# Varying a nanobody against a bacterial polymerase nucleotidyl transferase domain-containing protein

Our target is a bacterial polymerase nucleotidyl transferase domain-containing protein: MEQKEILEGLRVYKKRFSKQYGILDIGVFGSVARGDYDNESDVDIVVRLQKQDLFLLAGLKYDLEETFHRSIDIVAYRDTMNPFLKKRIDREAVYV

Here is our starting nanobody, numbered sequentially along its chain: QVQLQESGGGLVQPGGSLRLSCAASGFTSSIKGMSWVRQAPGEGREWVSGIHVRAGYTDYADSVKGRFTIARDNVKNTLYLLMDSLKSDDTAVYYCAKVTNPLYFDYEGYLDSWGQGTQVTVSS

Every structure and binding outcome here is computed, not measured.

## CDR2 and CDR3 around target Phe17

We begin with two CDR2 changes, asparagine in place of Arg54 and glutamine in place of Tyr57. Arg54 forms a salt bridge with target Asp63, hydrogen-bonds to Tyr21 and rests against Gly59 and Tyr62, while Tyr57 lies against target Arg16 and Phe17. The pair is likely a major setback. No reliable structure emerges, and although losing the salt bridge is a plausible cause, we cannot separate the changes.

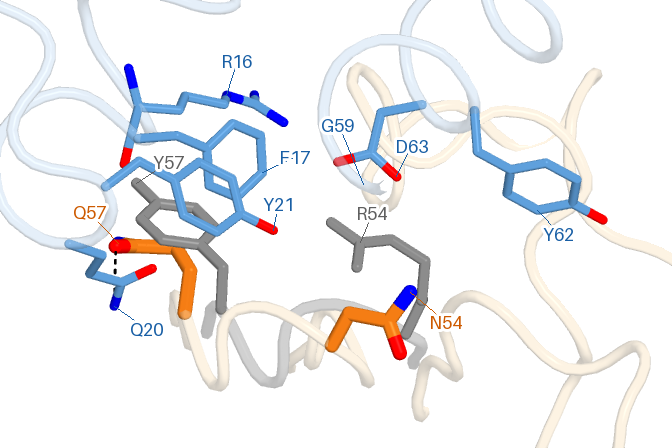
Asparagine in place of Arg54 and glutamine in place of Tyr57, old side chains gray and new orange, with target Arg16, Phe17, Gln20, Tyr21, Gly59, Tyr62 and Asp63 in blue. Only one of the repeated predictions is pictured each time, with dashes for its possible hydrogen bonds; the text goes by what most predictions agree on, which may be fewer bonds.

Next, take leucine in place of Ala55, which touches target Phe17 and makes a backbone hydrogen bond to Gln20. This candidate should bind far less tightly than the current lead, still our starting design. Its placement is uncertain, but perhaps a branched, nonpolar side chain fits poorly here.

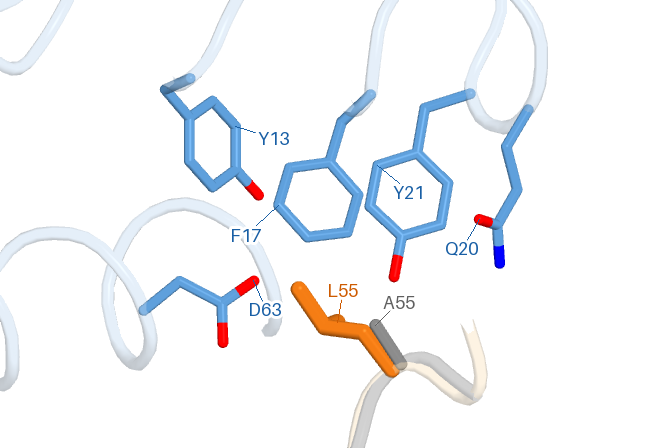
Leucine in place of Ala55, overlaid on the earlier pose, with target Phe17, Gln20, Tyr21 and Asp63.

In CDR3, consider isoleucine in place of Pro102, which only grazes target Glu66. Benchmarked against the current lead, it ranks far lower for predicted binding. So faint a contact hardly explains that. Proline restricts the backbone, so it may hold the loop in shape.

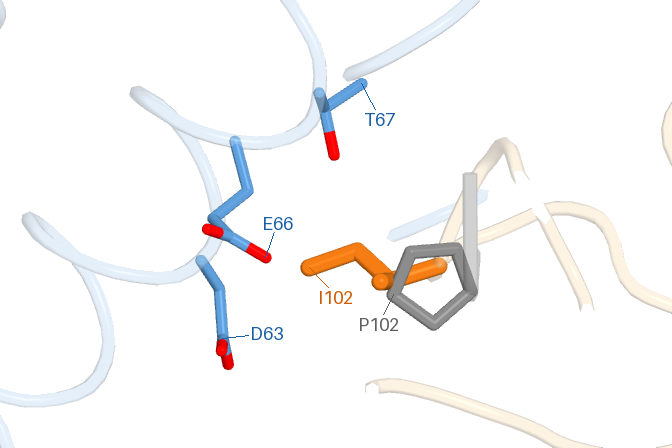
Isoleucine in place of Pro102, overlaid on the earlier pose, with target Asp63, Glu66 and Thr67.

One position along comes aspartate in place of Leu103. The leucine nestles among target Val12, Tyr13, Phe17 and Thr67, its backbone hydrogen-bonded to Arg16. Predicted binding is far worse than that of the current lead. We get no trustworthy pose, but burying a charge in this largely nonpolar patch is probably costly.

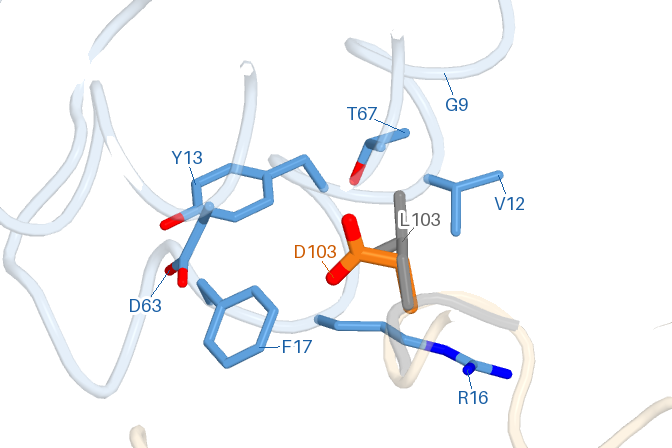
Aspartate in place of Leu103, overlaid on the earlier pose, with target Val12, Tyr13, Arg16, Phe17 and Thr67.

Back in CDR2, we have leucine in place of His52, which leans on target Phe17, and tyrosine in place of Arg54, the partner of target Asp63. Together they are likely a setback. The new contacts are unclear. Tyrosine cannot keep the salt bridge, though either change could be responsible.

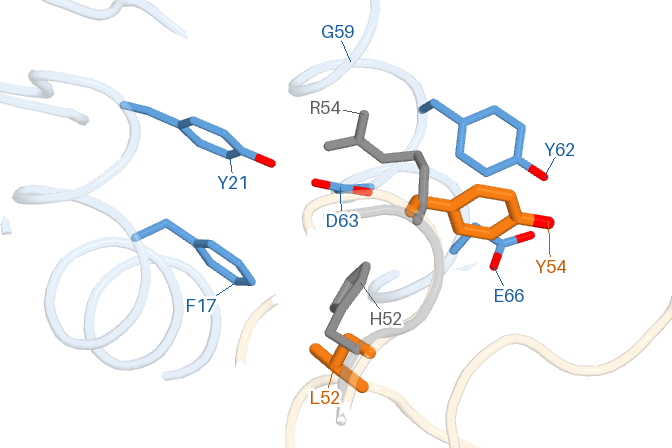
Leucine in place of His52 and tyrosine in place of Arg54, overlaid on the earlier pose, with target Phe17, Tyr21, Tyr62 and Asp63.

## Beside target Thr67 and Arg16

What about methionine in place of Asn101, a CDR3 residue hydrogen-bonded to the backbone of target Thr67? This candidate should bind less tightly than the current lead. Methionine lacks asparagine's amide, so we may suspect a lost hydrogen bond, though there is no dependable structure to check.

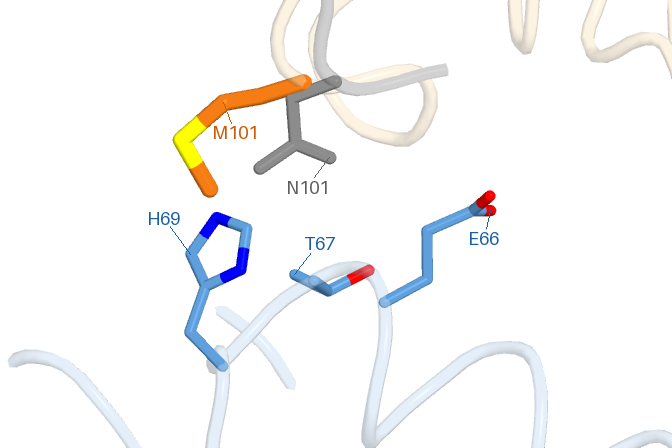
Methionine in place of Asn101, with target Glu66, Thr67 and His69.

In the same loop, take glutamine in place of Phe105, which just brushes target Arg16. Set against the current lead, it ranks far lower for predicted binding. The contacts leave this unexplained, although the aromatic ring might support the loop itself.

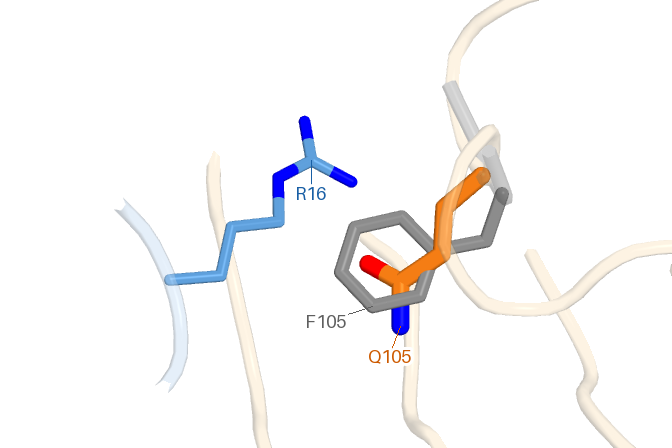
Glutamine in place of Phe105, overlaid on the earlier pose, with target Arg16.

Now we combine leucine in place of Tyr57 with leucine in place of Phe105. Both rings sit by target Arg16, and the tyrosine also meets Phe17. Expected binding is far worse than that of the current lead, and the pose is unresolved. Nonpolar character alone seems insufficient at one or both positions, and we keep the starting design.

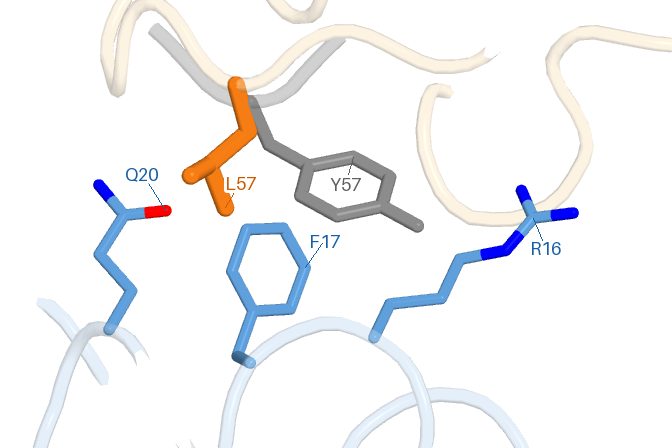
Leucine in place of Tyr57, overlaid on the earlier pose, with target Arg16, Phe17 and Gln20.

## From target Gln20 across to Glu8

Our next candidate has arginine in place of Ala55, the small CDR2 residue beside target Phe17 and Gln20. This is likely an improvement, and it becomes the current lead. Arg55 still touches target Phe17, and now hydrogen-bonds to the backbone of Gly59 and forms a salt bridge with Asp63. Binder Arg54 loses its hydrogen bond to target Tyr21 but pairs with Glu66, against which binder Pro102 also settles. Recall that leucine fares badly here. The difference may be that arginine is slender and flexible enough to pass the phenylalanine ring and deliver a positive charge to the acid beyond.

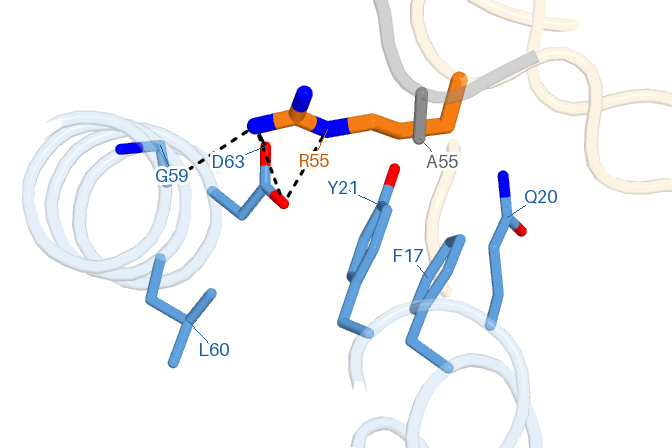
Arginine in place of Ala55, with target Phe17, Gln20, Tyr21, Gly59 and Asp63.

On that background come valine in place of Tyr57, over target Arg16 and Phe17, and arginine in place of Tyr107, a CDR3 residue skimming target Glu8 and Val12. This candidate should bind more tightly than the current lead, so both changes carry forward. Val57 keeps the tyrosine's partners, and Arg107 forms a salt bridge with target Glu8. Binder Asp59 now pairs with target Lys15 and Arg16, and binder Leu103 reaches target Gly9. The added charge pairing probably helps, but neither change can take the credit alone.

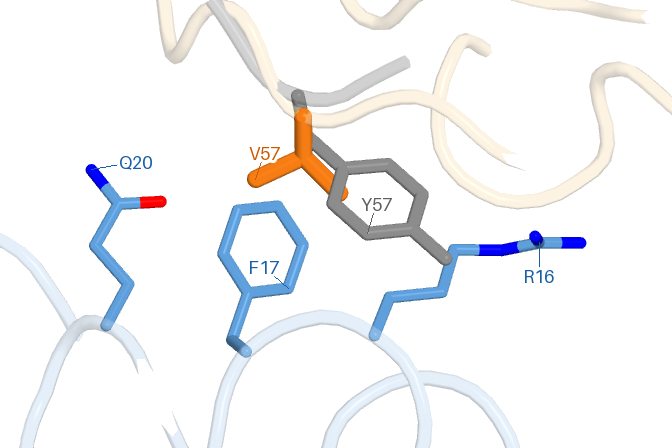
Valine in place of Tyr57, with target Arg16, Phe17 and Gln20.

Further along CDR3, we have arginine in place of Gly109, which makes no lasting contact with the target. Benchmarked against the current lead, it ranks higher for predicted binding and takes over. Arg109 has no steady partner either, though binder Arg55 now lies against target Tyr21. The effect may be indirect, through loop shape or overall charge.

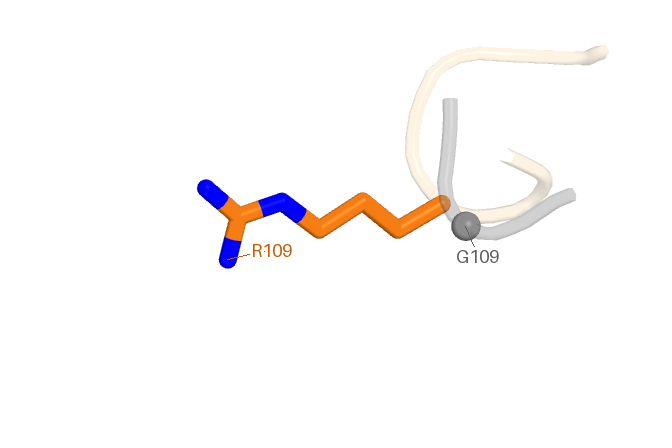
Arginine in place of Gly109, with no target residue close enough to draw.

## The patch at target Val12 and Tyr13

We return to CDR3's leucine, with glutamine in place of Leu103, amid target Val12, Tyr13, Phe17 and Thr67. Computed binding is far worse than that of the current lead. Glutamine keeps most of the contacts and adds hydrogen bonds to target Thr67 and the backbone of Gly9. But it leaves Phe17, and binder Arg55 loses a hydrogen bond to target Tyr21. Apparently, new polar bonds do not repay the loss of a nonpolar fit.

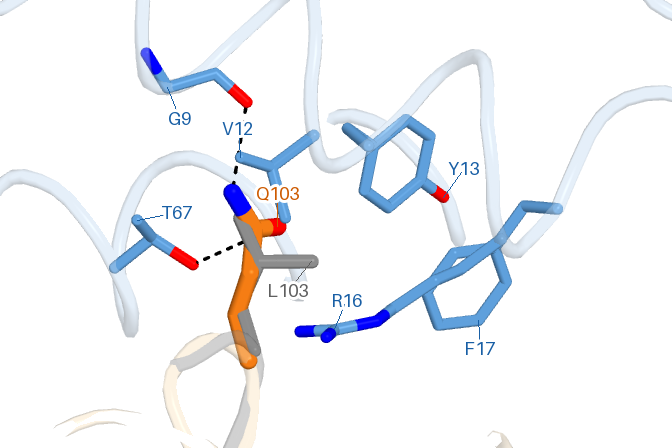
Glutamine in place of Leu103, with target Gly9, Val12, Tyr13, Phe17 and Thr67.

Now take isoleucine in place of Leu103, in that same patch, and valine in place of Arg54, which touches target Tyr62 and pairs with Asp63 and Glu66. The combination is likely a large setback. Ile103 retains leucine's partners, whereas Val54 makes no stable contact, and binder Arg55 no longer rests on target Tyr21. That points toward the lost salt bridges, without clearing isoleucine.

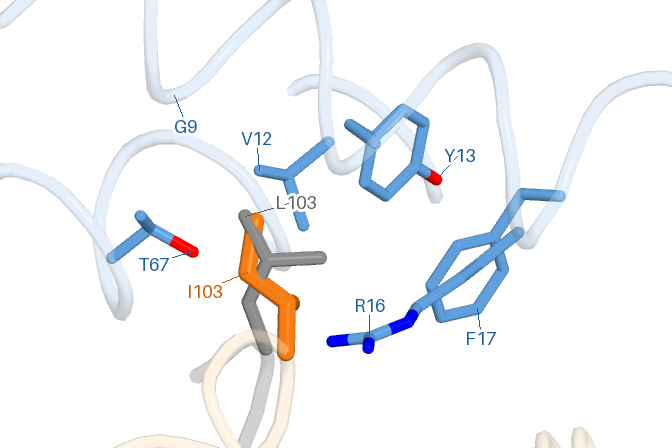
Isoleucine in place of Leu103, with target Val12, Tyr13, Phe17 and Thr67.

Glutamine in place of Leu103 appears again, alongside phenylalanine in place of Arg55, which engages target Phe17, Gln20, Tyr21, Gly59 and Asp63. This candidate should bind much less tightly than the current lead. It cannot be placed reliably. Phenylalanine cannot form a salt bridge, but the glutamine alone is already very costly, so the ring's share is unknown.

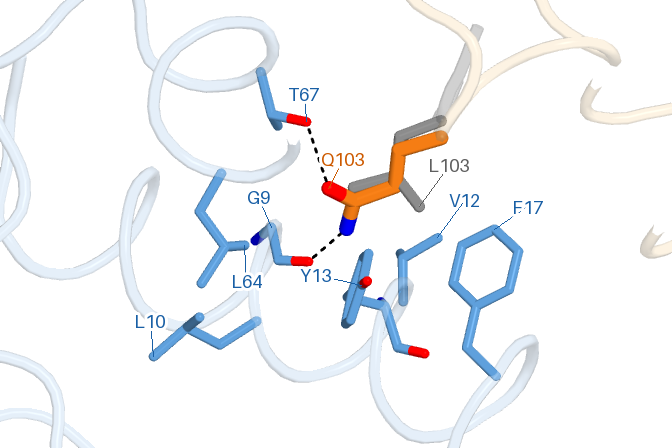
Glutamine in place of Leu103, with target Val12, Tyr13, Phe17, Leu64 and Thr67.

## CDR1 and the region of target Lys15

Over in CDR1, consider valine in place of Thr28, which has no consistent target contact. It ranks about equally with the current lead for predicted binding and is not carried forward. Valine finds no partner either, which probably explains why losing the hydroxyl matters so little.

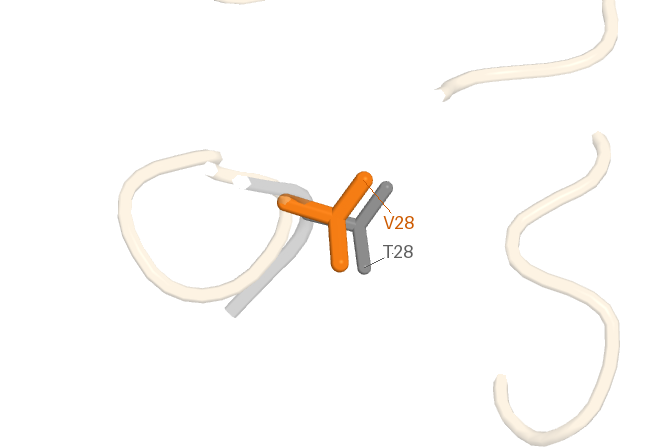
Valine in place of Thr28, with no target residue close enough to draw.

Then we have glutamine in place of Asp59 in CDR2 and lysine in place of Asp106 in CDR3. Both aspartates pair with target Arg16, and Asp59 also with target Lys15. Predicted binding is far worse than that of the current lead. The geometry is uncertain, but removing both acids and adding a positive charge plausibly turns attraction into repulsion.

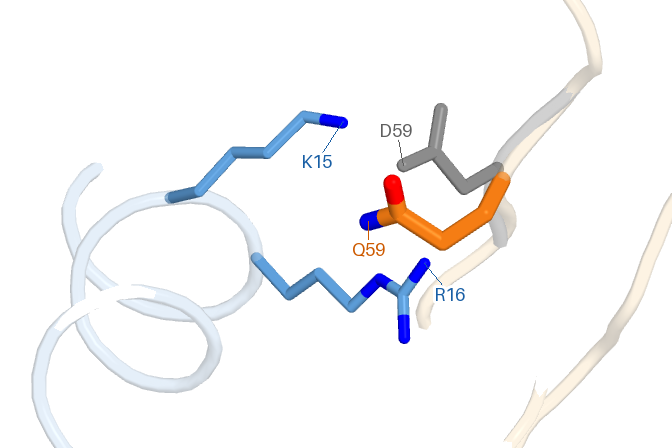
Glutamine in place of Asp59, overlaid on the earlier pose, with target Lys15 and Arg16.

## The whole interface

The best design carries Arg55, Val57, Arg107 and Arg109, and ranks far above the start for predicted binding, with a moderately confident interface.

Here is its sequence: QVQLQESGGGLVQPGGSLRLSCAASGFTSSIKGMSWVRQAPGEGREWVSGIHVRRGVTDYADSVKGRFTIARDNVKNTLYLLMDSLKSDDTAVYYCAKVTNPLYFDRERYLDSWGQGTQVTVSS

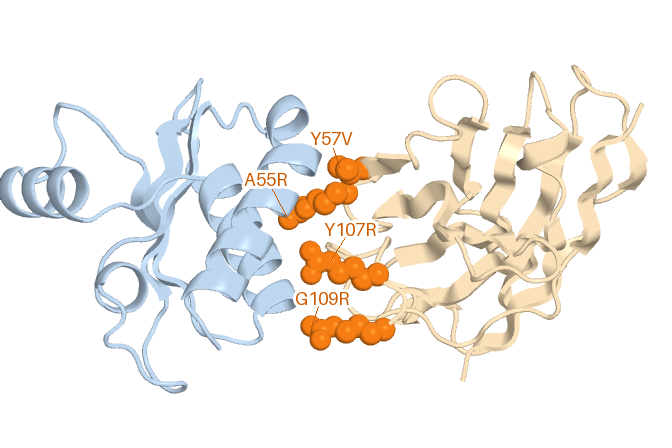
The final complex, with the target pale blue, the binder pale orange and side chains that differ from the start as orange spheres.

So what does this target want? The predictions favor a nonpolar center flanked by complementary charges. On the binder, Leu103 fills the patch formed by target Val12, Tyr13, Phe17 and Thr67, while binder His52 and Val57 also cover Phe17. Arginines at 54, 55 and 107 meet the target's acids, Asp63, Glu66 and Glu8, and aspartates at 59 and 106 meet its basic Lys15 and Arg16.

The predictions also favor keeping the binder's Asn101 amide and, for less clear reasons, Pro102, Phe105 and Arg109. They argue against a polar or acidic side chain at 103, leucine at 55, and combinations that strip the charge from 54 or from 59 and 106.